Nanobody variants against the putative monooxygenase YcnE

The target was YcnE, a putative monooxygenase from Acetobacteraceae, and the sequence used may be one domain of it. The site combined a helical surface with a neighbouring strand and the loop leading into that strand.

Target sequence: MTEQPITVIATIRVRPDHEKAAIAAIHDCVKASRLEKTNISYQCHRDVSDPAVFVFVERWASPEALSEHETTPHFRAMADVFRTALAEPLHVRITREI

Starting nanobody (VHH) sequence: AVQLQASGGGFVQPGGSLRLSCAASGFTISEPTMGWFRQAPGKEREFVSYIGRIDGKTYYEDSVKGRFTISRDNSKNTVYLQMNSLRAEDTATYYCAATPLLRLSLDTVDYWGQGTQVTVSS

Modelled complex:
């Protein structure tokens, strides 16, 4: 049983004709996620070289915290948008500092 | 490319057992969250079971609890669904599914395998 913080790096590629909807959904999710008690930080960045690519950088108190986050209305709302807005499935790494 | 290869379906009498396997390849991460859904003729695809990518925690649809057991062999990148005490209503095409997320539900599946048929007939 480990209760160490984790860092999540998630990468998405957004279809050009869905960018506005994706960005709006991302902003809403970022705002709400930062209010979760177990969220340490939550950001989404655009790749400087490929404007279709966005990277989430998230820190959570535990894997259980991340699991709970995936059930929230704000996460599910963003996931609904991503079902049509992403050009490919999201890529997720769940990591700890070495 | 990511591929999920499901197998182990077949015909069985009520009360019998089957073991489904799903081998995963092509993932850029190890140990994705993997599980099973099923779809009976004329019905919507429904959740059956999954095993979590970090803690190995298992989850089951209420109707299969106590009869089905999901497990993982990380050395083979394979998940199994042991189905015991099978009933006619378990007849369906069973689909292996995977996600890089921690929870697996119909709206979070990123990868689907081909189905394997399970037929339970009296």
């Amino acid at each position: 049983m480990t209760e160490q913080p984790i860092t999540v790096i998630a990468t998405i590629r957004v279809r050009p004709d869905h960018e506005k909807a994706a960005i709006a959904a991302i902003h809403d999710c970022v705002k709400a996620s930062r209010l979760e008690k177990t969220n340490i930080s939550y950001q989404c960045h655009r790749d400087v070289s490929d404007p279709a690519v966005f990277v989430f950088v998230e820190r959570w108190a535990s894997p259980e915290a991340l699991s709970e986050h995936e059930t929230t209305p704000h996460f599910r709302a963003m996931a609904d948008v991503f079902r049509t807005a992403l050009a490919e499935p999201l890529h997720v790494r769940i990591t700890r500092e070495i | 490319a990511v591929q999920l290869q499901a197998s182990g379906g077949g015909f069985v009498q009520p009360g019998g057992s089957l073991r489904l396997s799903c081998a995963a390849s092509g993932f850029t991460i190890s140990e994705p969250t993997m599980g099973w859904f099923r779809q009976a003729p004329g019905k919507e695809r429904e959740f059956v079971s999954y095993i979590g990518r970090i803690d190995g925690k298992t989850y089951y649809e209420d109707s299969v609890k106590g009869r089905f057991t999901i497990s993982r062999d990380n050395s083979k990148n394979t998940v199994y669904l042991q189905m015991n005490s099978l009933r006619a209503e378990d007849t369906a095409t069973y689909y292996c599914a995977a996600t890089p997320l921690l929870r697996l539900s119909l709206d979070t599946v990123d990868y689907w395998g081909q189905g394997t048929q399970v037929t339970v007939s009296s």

Every structure and binding outcome described here came from computation rather than experiment. Residues were numbered sequentially along each chain, without an antibody numbering scheme.

In the starting model, the binder's CDR3 lay across the target's helical residues L66, S67, E70, T71 and F75, and also reached R76, R83, P89, L90 and V92. CDR2 met target P63, V92 and I94, while CDR1 touched target H91. Each variant was made from the best design so far and compared with it.

1. L102N replaced a CDR3 leucine that sat against target L66, S67, E70 and I94 and hydrogen-bonded to E70 through its backbone. The variant underperformed the starting design in silico. No reliable bound arrangement emerged. Asparagine is similar in size to leucine but polar, so it probably made a poor partner for the hydrophobic L66 and I94.

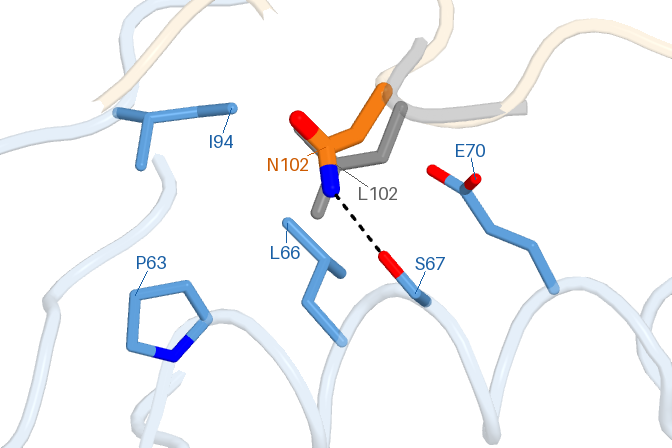
Binder L102N, with the old side chain in gray, the new one in orange and target P63, L66, S67, E70 and I94 in blue. Dashes in these pictures mark polar contacts in a single prediction; only those that persist from model to model count as bonds in the text.

2. R53G removed a CDR2 side chain that hydrogen-bonded to the backbone of target V92 and rested on I94. Predicted affinity decreased, and the nanobody could not be placed with certainty. Glycine has no side chain to supply either interaction, and it may also have loosened the loop.

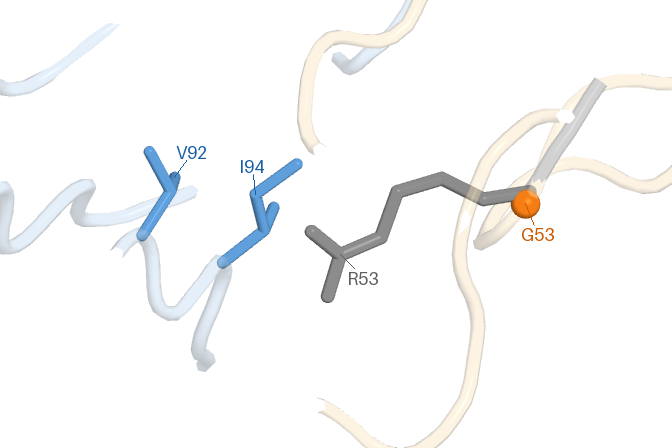
Binder R53G beside target V92 and I94.

3. P100L exchanged the CDR3 proline that touched target L90 and V92 for leucine. This was predicted to diminish binding. The modelled complex was too uncertain to give contacts. Leucine kept the position hydrophobic, so its extra bulk or the loss of proline's backbone restraint may have been responsible.

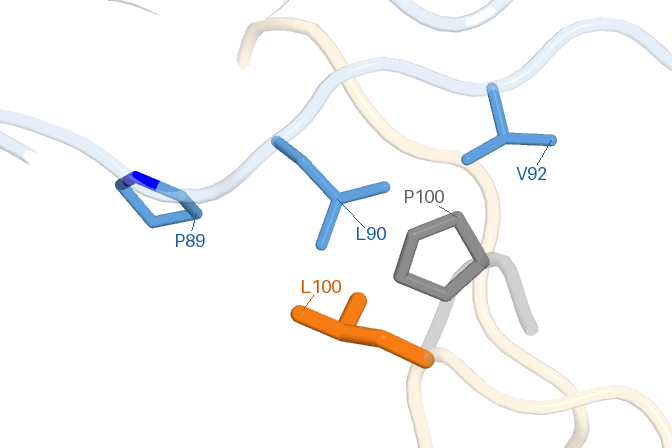
Binder P100L with target P89, L90 and V92.

4. P100H put histidine in place of the same proline, next to target L90 and V92. The variant was predicted to bind worse, and it had no well-defined position on the target. An aromatic ring may have needed more room than the compact proline had occupied.

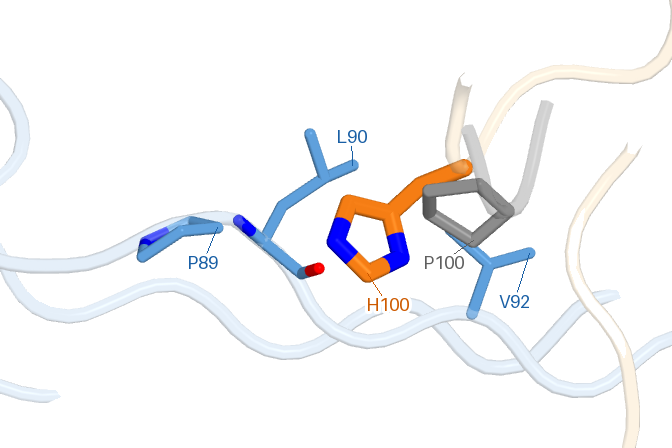
Binder P100H near target P89, L90 and V92.

5. L101D changed the CDR3 leucine that lay against target E70 and F75 to aspartate. The replacement was predicted to be harmful, and no dependable complex was obtained. It probably took hydrophobic cover away from F75 while bringing a negative charge close to the acidic E70.

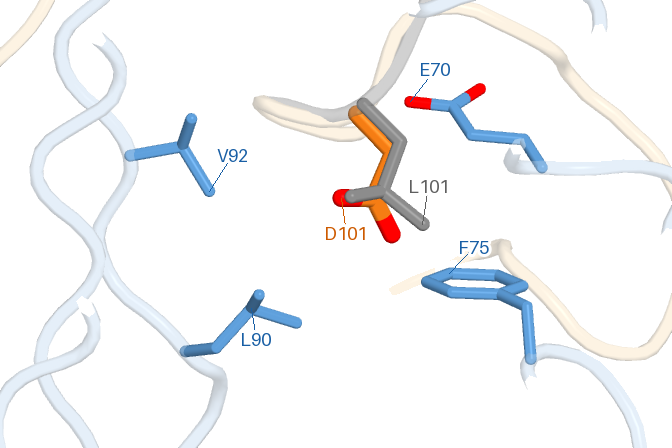
Binder L101D, laid onto the earlier design's pose, with target E70, F75, L90 and V92.

6. R53K substituted lysine for the arginine that contacted target I94 and the backbone of V92. Predicted affinity fell, and the binding geometry was left unresolved. Positive charge alone appeared insufficient, perhaps because lysine lacks arginine's reach and its flat group of hydrogen-bond donors.

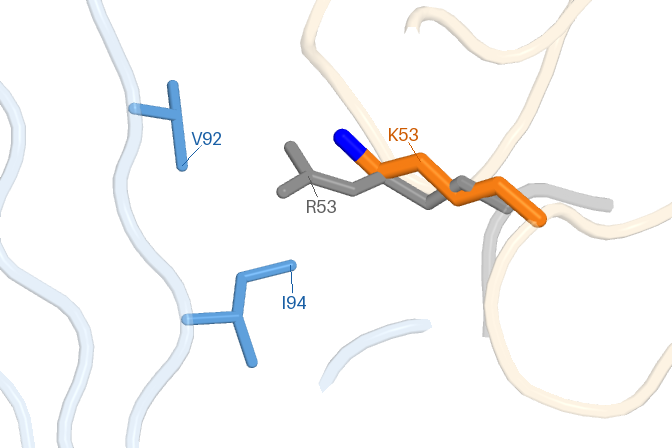
Binder R53K with target V92 and I94.

7. L101V placed valine where leucine had touched target E70 and F75. This variant underperformed in silico and gave no trustworthy view of the interface. Valine is hydrophobic but shorter, so it may not have reached F75.

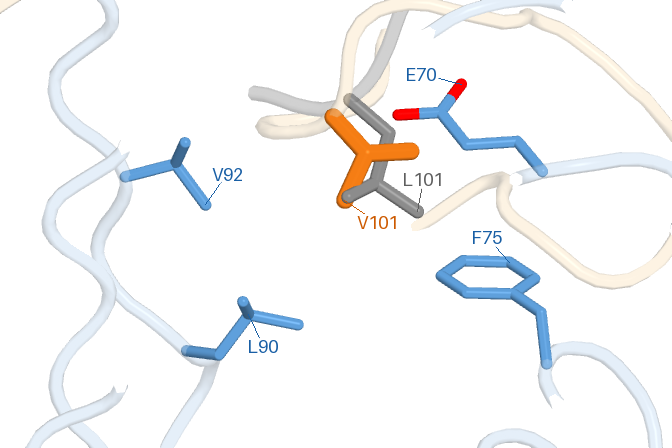
Binder L101V among target E70, F75, L90 and V92.

8. L101I/D110G altered two CDR3 residues, the leucine against target E70 and F75 and the aspartate against target P89. Together the replacements were predicted to diminish binding. The nanobody's placement was uncertain, and this variant alone could not separate the change in leucine's shape from the removal of the aspartate side chain.

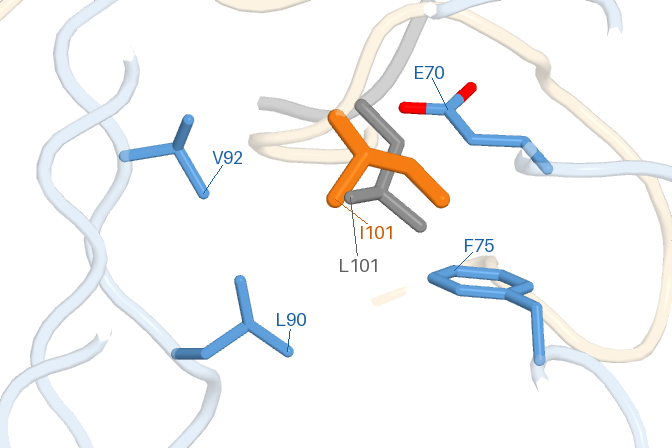
The binder's L101I replacement with target E70, F75, L90 and V92.

9. R53L introduced leucine in place of the arginine that bonded to the target's V92 backbone and leaned on I94. It was predicted to bind worse, with no clear binding mode. Leucine could in principle cover I94, but its side chain cannot donate a hydrogen bond, which suggested that the link to V92 mattered.

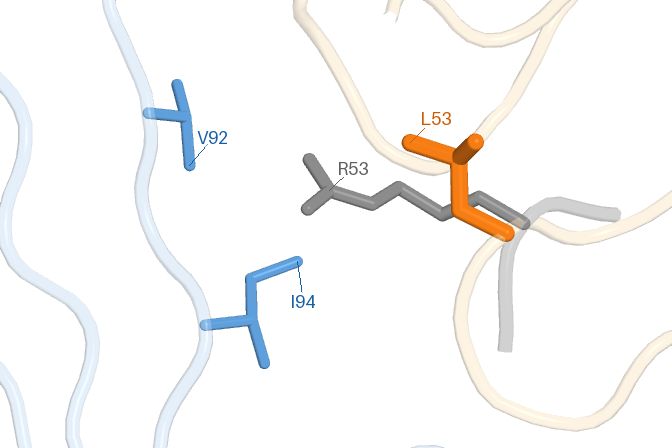
Binder R53L next to target V92 and I94.

10. L101I, this time alone, swapped the leucine beside target E70 and F75 for its isomer. Predicted affinity decreased, so this replacement did not need D110G to be unfavorable. No contacts could be reliably assigned. Isoleucine and valine both branch next to the backbone, and their results suggested that the position needed leucine's shape as well as its hydrophobicity.

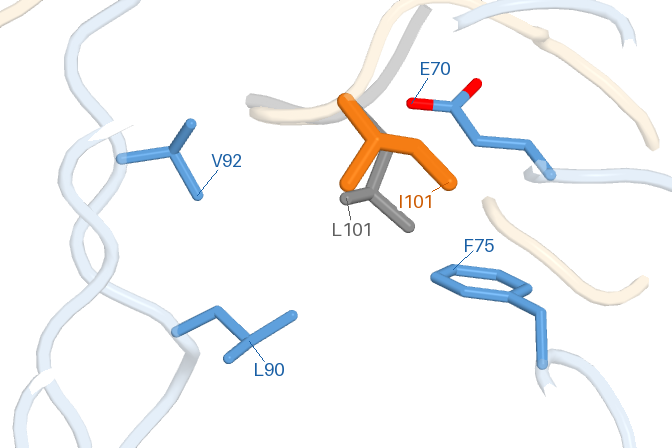
Binder L101I near target E70, F75, L90 and V92.

11. I29W enlarged the CDR1 residue that rested against target H91. The replacement was predicted to be harmful, and the model did not settle on a bound orientation. The large indole ring may have crowded the target strand or disturbed CDR1 itself.

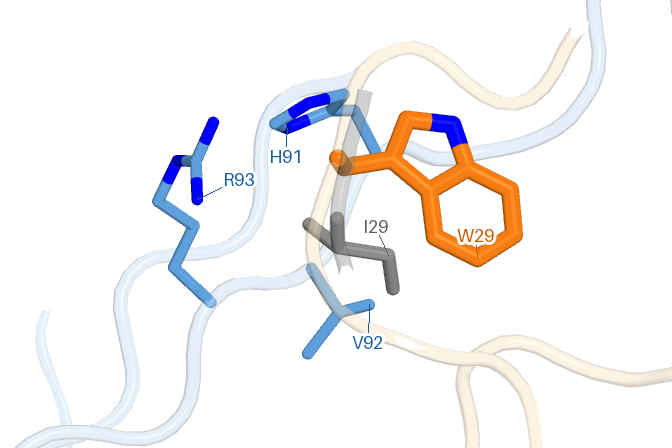
Binder I29W with target H91, V92 and R93.

12. P100R brought arginine to the position where proline touched target L90 and V92. The variant underperformed in silico and yielded no convincing complex. As with leucine and histidine, size was a plausible cause, here compounded by a charge beside hydrophobic residues.

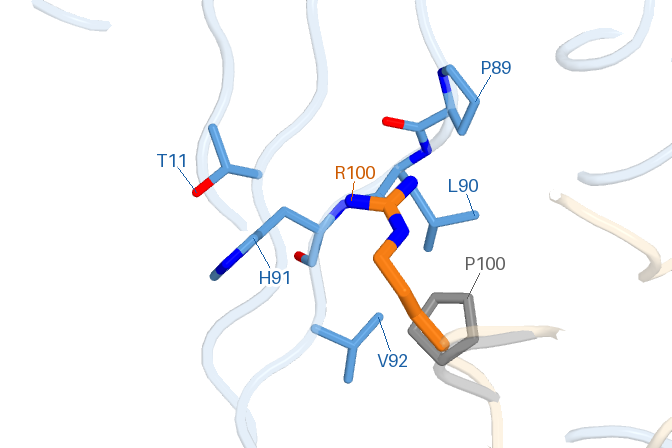
Binder P100R, laid onto the earlier design's pose, with target T11, P89, L90, H91 and V92.

13. R53N exchanged the arginine that engaged the target's V92 backbone and I94 for asparagine. This was predicted to diminish binding, and the interface remained undefined. Asparagine can donate hydrogen bonds but was probably too short. Taken with glycine, lysine and leucine, it suggested that arginine's length and donor geometry were needed together. The starting design remained the best design so far.

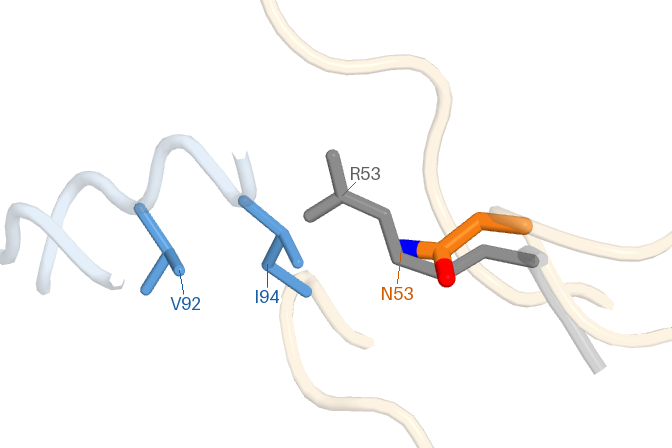
Binder R53N beside target V92 and I94.

14. T108D put aspartate at a CDR3 position where threonine had made no consistent contact with the target. The variant outperformed the starting design in silico and became the best design so far. Binder D108 formed a salt bridge with target R76, while binder D107 lost its own bridge to that residue. Position 108 may therefore have offered better geometry for the same charge pairing.

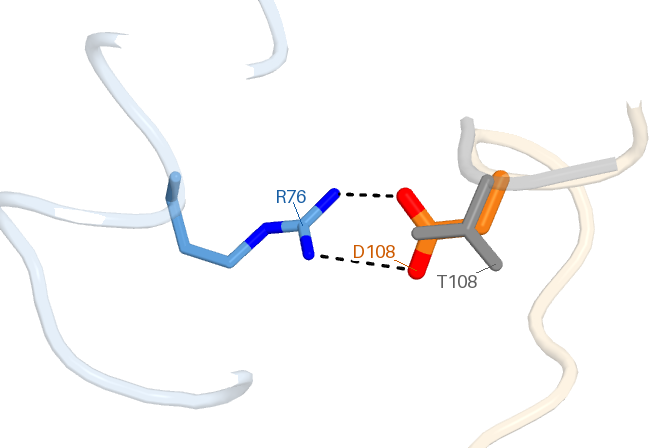
Binder T108D with target R76.

15. L102F, made on the T108D design, replaced the leucine nestled among target L66, S67, E70 and I94. Predicted affinity decreased sharply, and the replacement was dropped. F102 kept the backbone hydrogen bond to E70 and touched target P63, L66, S67 and I94, but its neighbours' contacts changed. Binder P100 lost target V92, binder L101 lost E70, and binder R103 lost a hydrogen bond to S67 and came near the like-charged target R76. The larger ring probably pushed this stretch of CDR3 out of position.

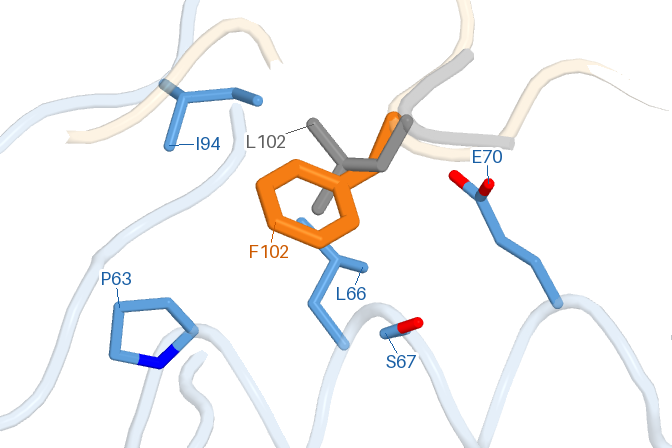
Binder L102F among target P63, L66, S67, E70 and I94.

16. G52R added an arginine side chain in CDR2, where glycine had no persistent target contact. It was predicted to boost binding, and G52R/T108D became the best design so far. R52 formed a salt bridge with target E64. Binder L102 traded its packing against target E70 for P63, and binder R103 lost its hydrogen bond to S67. The new charge pair likely outweighed these losses, suiting a glutamate that had sat near the binder's acidic D55 in the starting model.

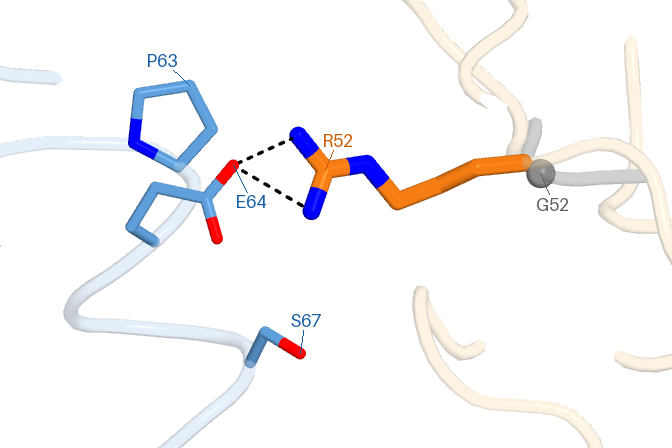
Binder G52R with target P63, E64 and S67.

17. P32Y/P100S replaced a CDR1 proline with no regular target contact and the CDR3 proline against target L90 and V92. The variant was predicted to bind better, and both replacements were carried forward. S100 retained contact with V92, while Y32 found no stable partner on the target. In CDR1, E31 gained a salt bridge with target R93 and I29 left target H91. Removing the prolines may have let the loops adjust, with serine small enough to fit, but neither replacement was tested alone, so the credit could not be divided.

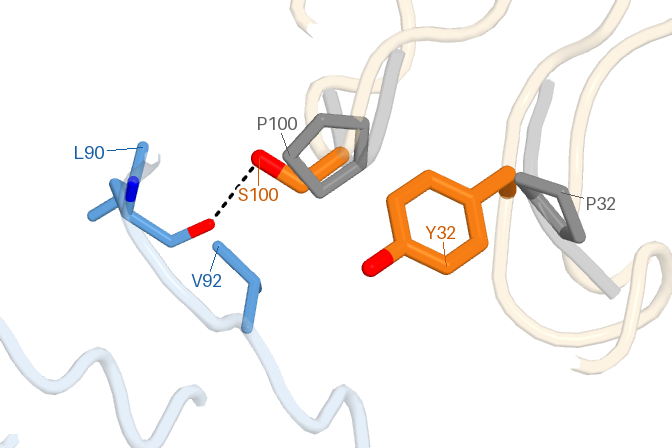
Binder P32Y/P100S with target L90 and V92.

18. S100L changed the serine touching target V92 to leucine. The variant was predicted to bind far worse, and serine was kept. L100 contacted target L90 instead of V92, and binder D110 and Y111 both lost contact with target P89. The bulkier side chain probably lifted that part of CDR3 away, consistent with the other large residues tried at this position.

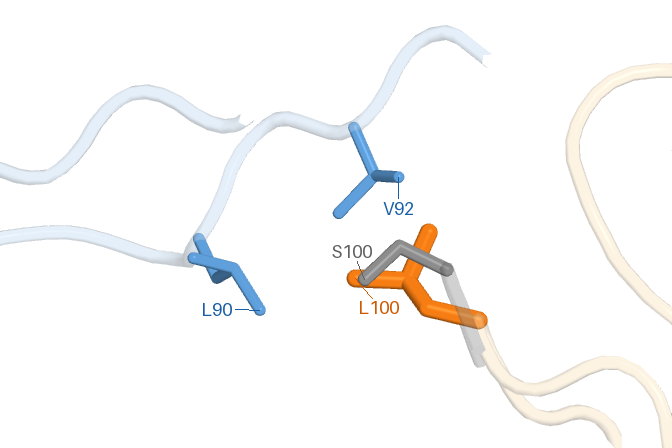
Binder S100L beside target L90 and V92.

The best design overall was P32Y/G52R/P100S/T108D. It was predicted to bind far better than the starting design, and its interface was modelled with confidence.

Final sequence: AVQLQASGGGFVQPGGSLRLSCAASGFTISEYTMGWFRQAPGKEREFVSYIRRIDGKTYYEDSVKGRFTISRDNSKNTVYLQMNSLRAEDTATYYCAATSLLRLSLDDVDYWGQGTQVTVSS

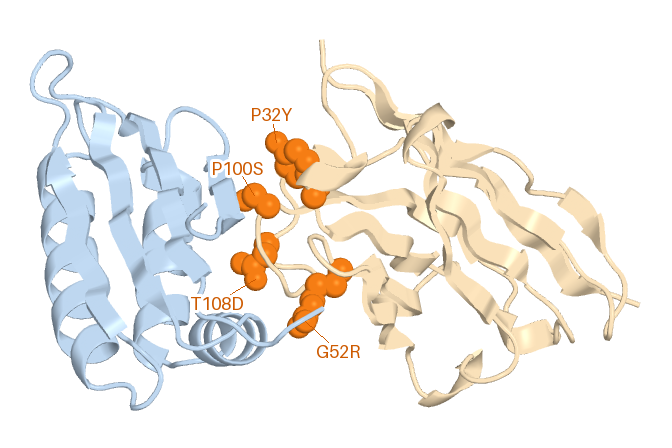
The whole final complex, with the target in pale blue, the binder in pale orange and the side chains of P32Y/G52R/P100S/T108D as orange spheres.

The predictions favored a closely fitted core built on binder positions 53 and 100 to 102. Position 53 did best with arginine, which reached the target's V92 backbone and covered I94. Position 101 preferred leucine against target E70 and F75, as did position 102 against target P63, L66, S67 and I94, while the backbones of binder L102 and R103 hydrogen-bonded to E70. Position 100 suited a compact residue beside target V92, either proline or, in the company of Y32, serine.

Around that core, the predictions favored complementary charges. In the final model, binder R52 and K57 paired with target E64, binder D108 with target R76, and binder E31 with target R93, although only R52 and D108 were tested as single replacements. The predictions argued against large side chains at position 100, acidic or beta-branched ones at 101, asparagine or phenylalanine at 102, tryptophan at 29, and every substitute tried for R53, including lysine.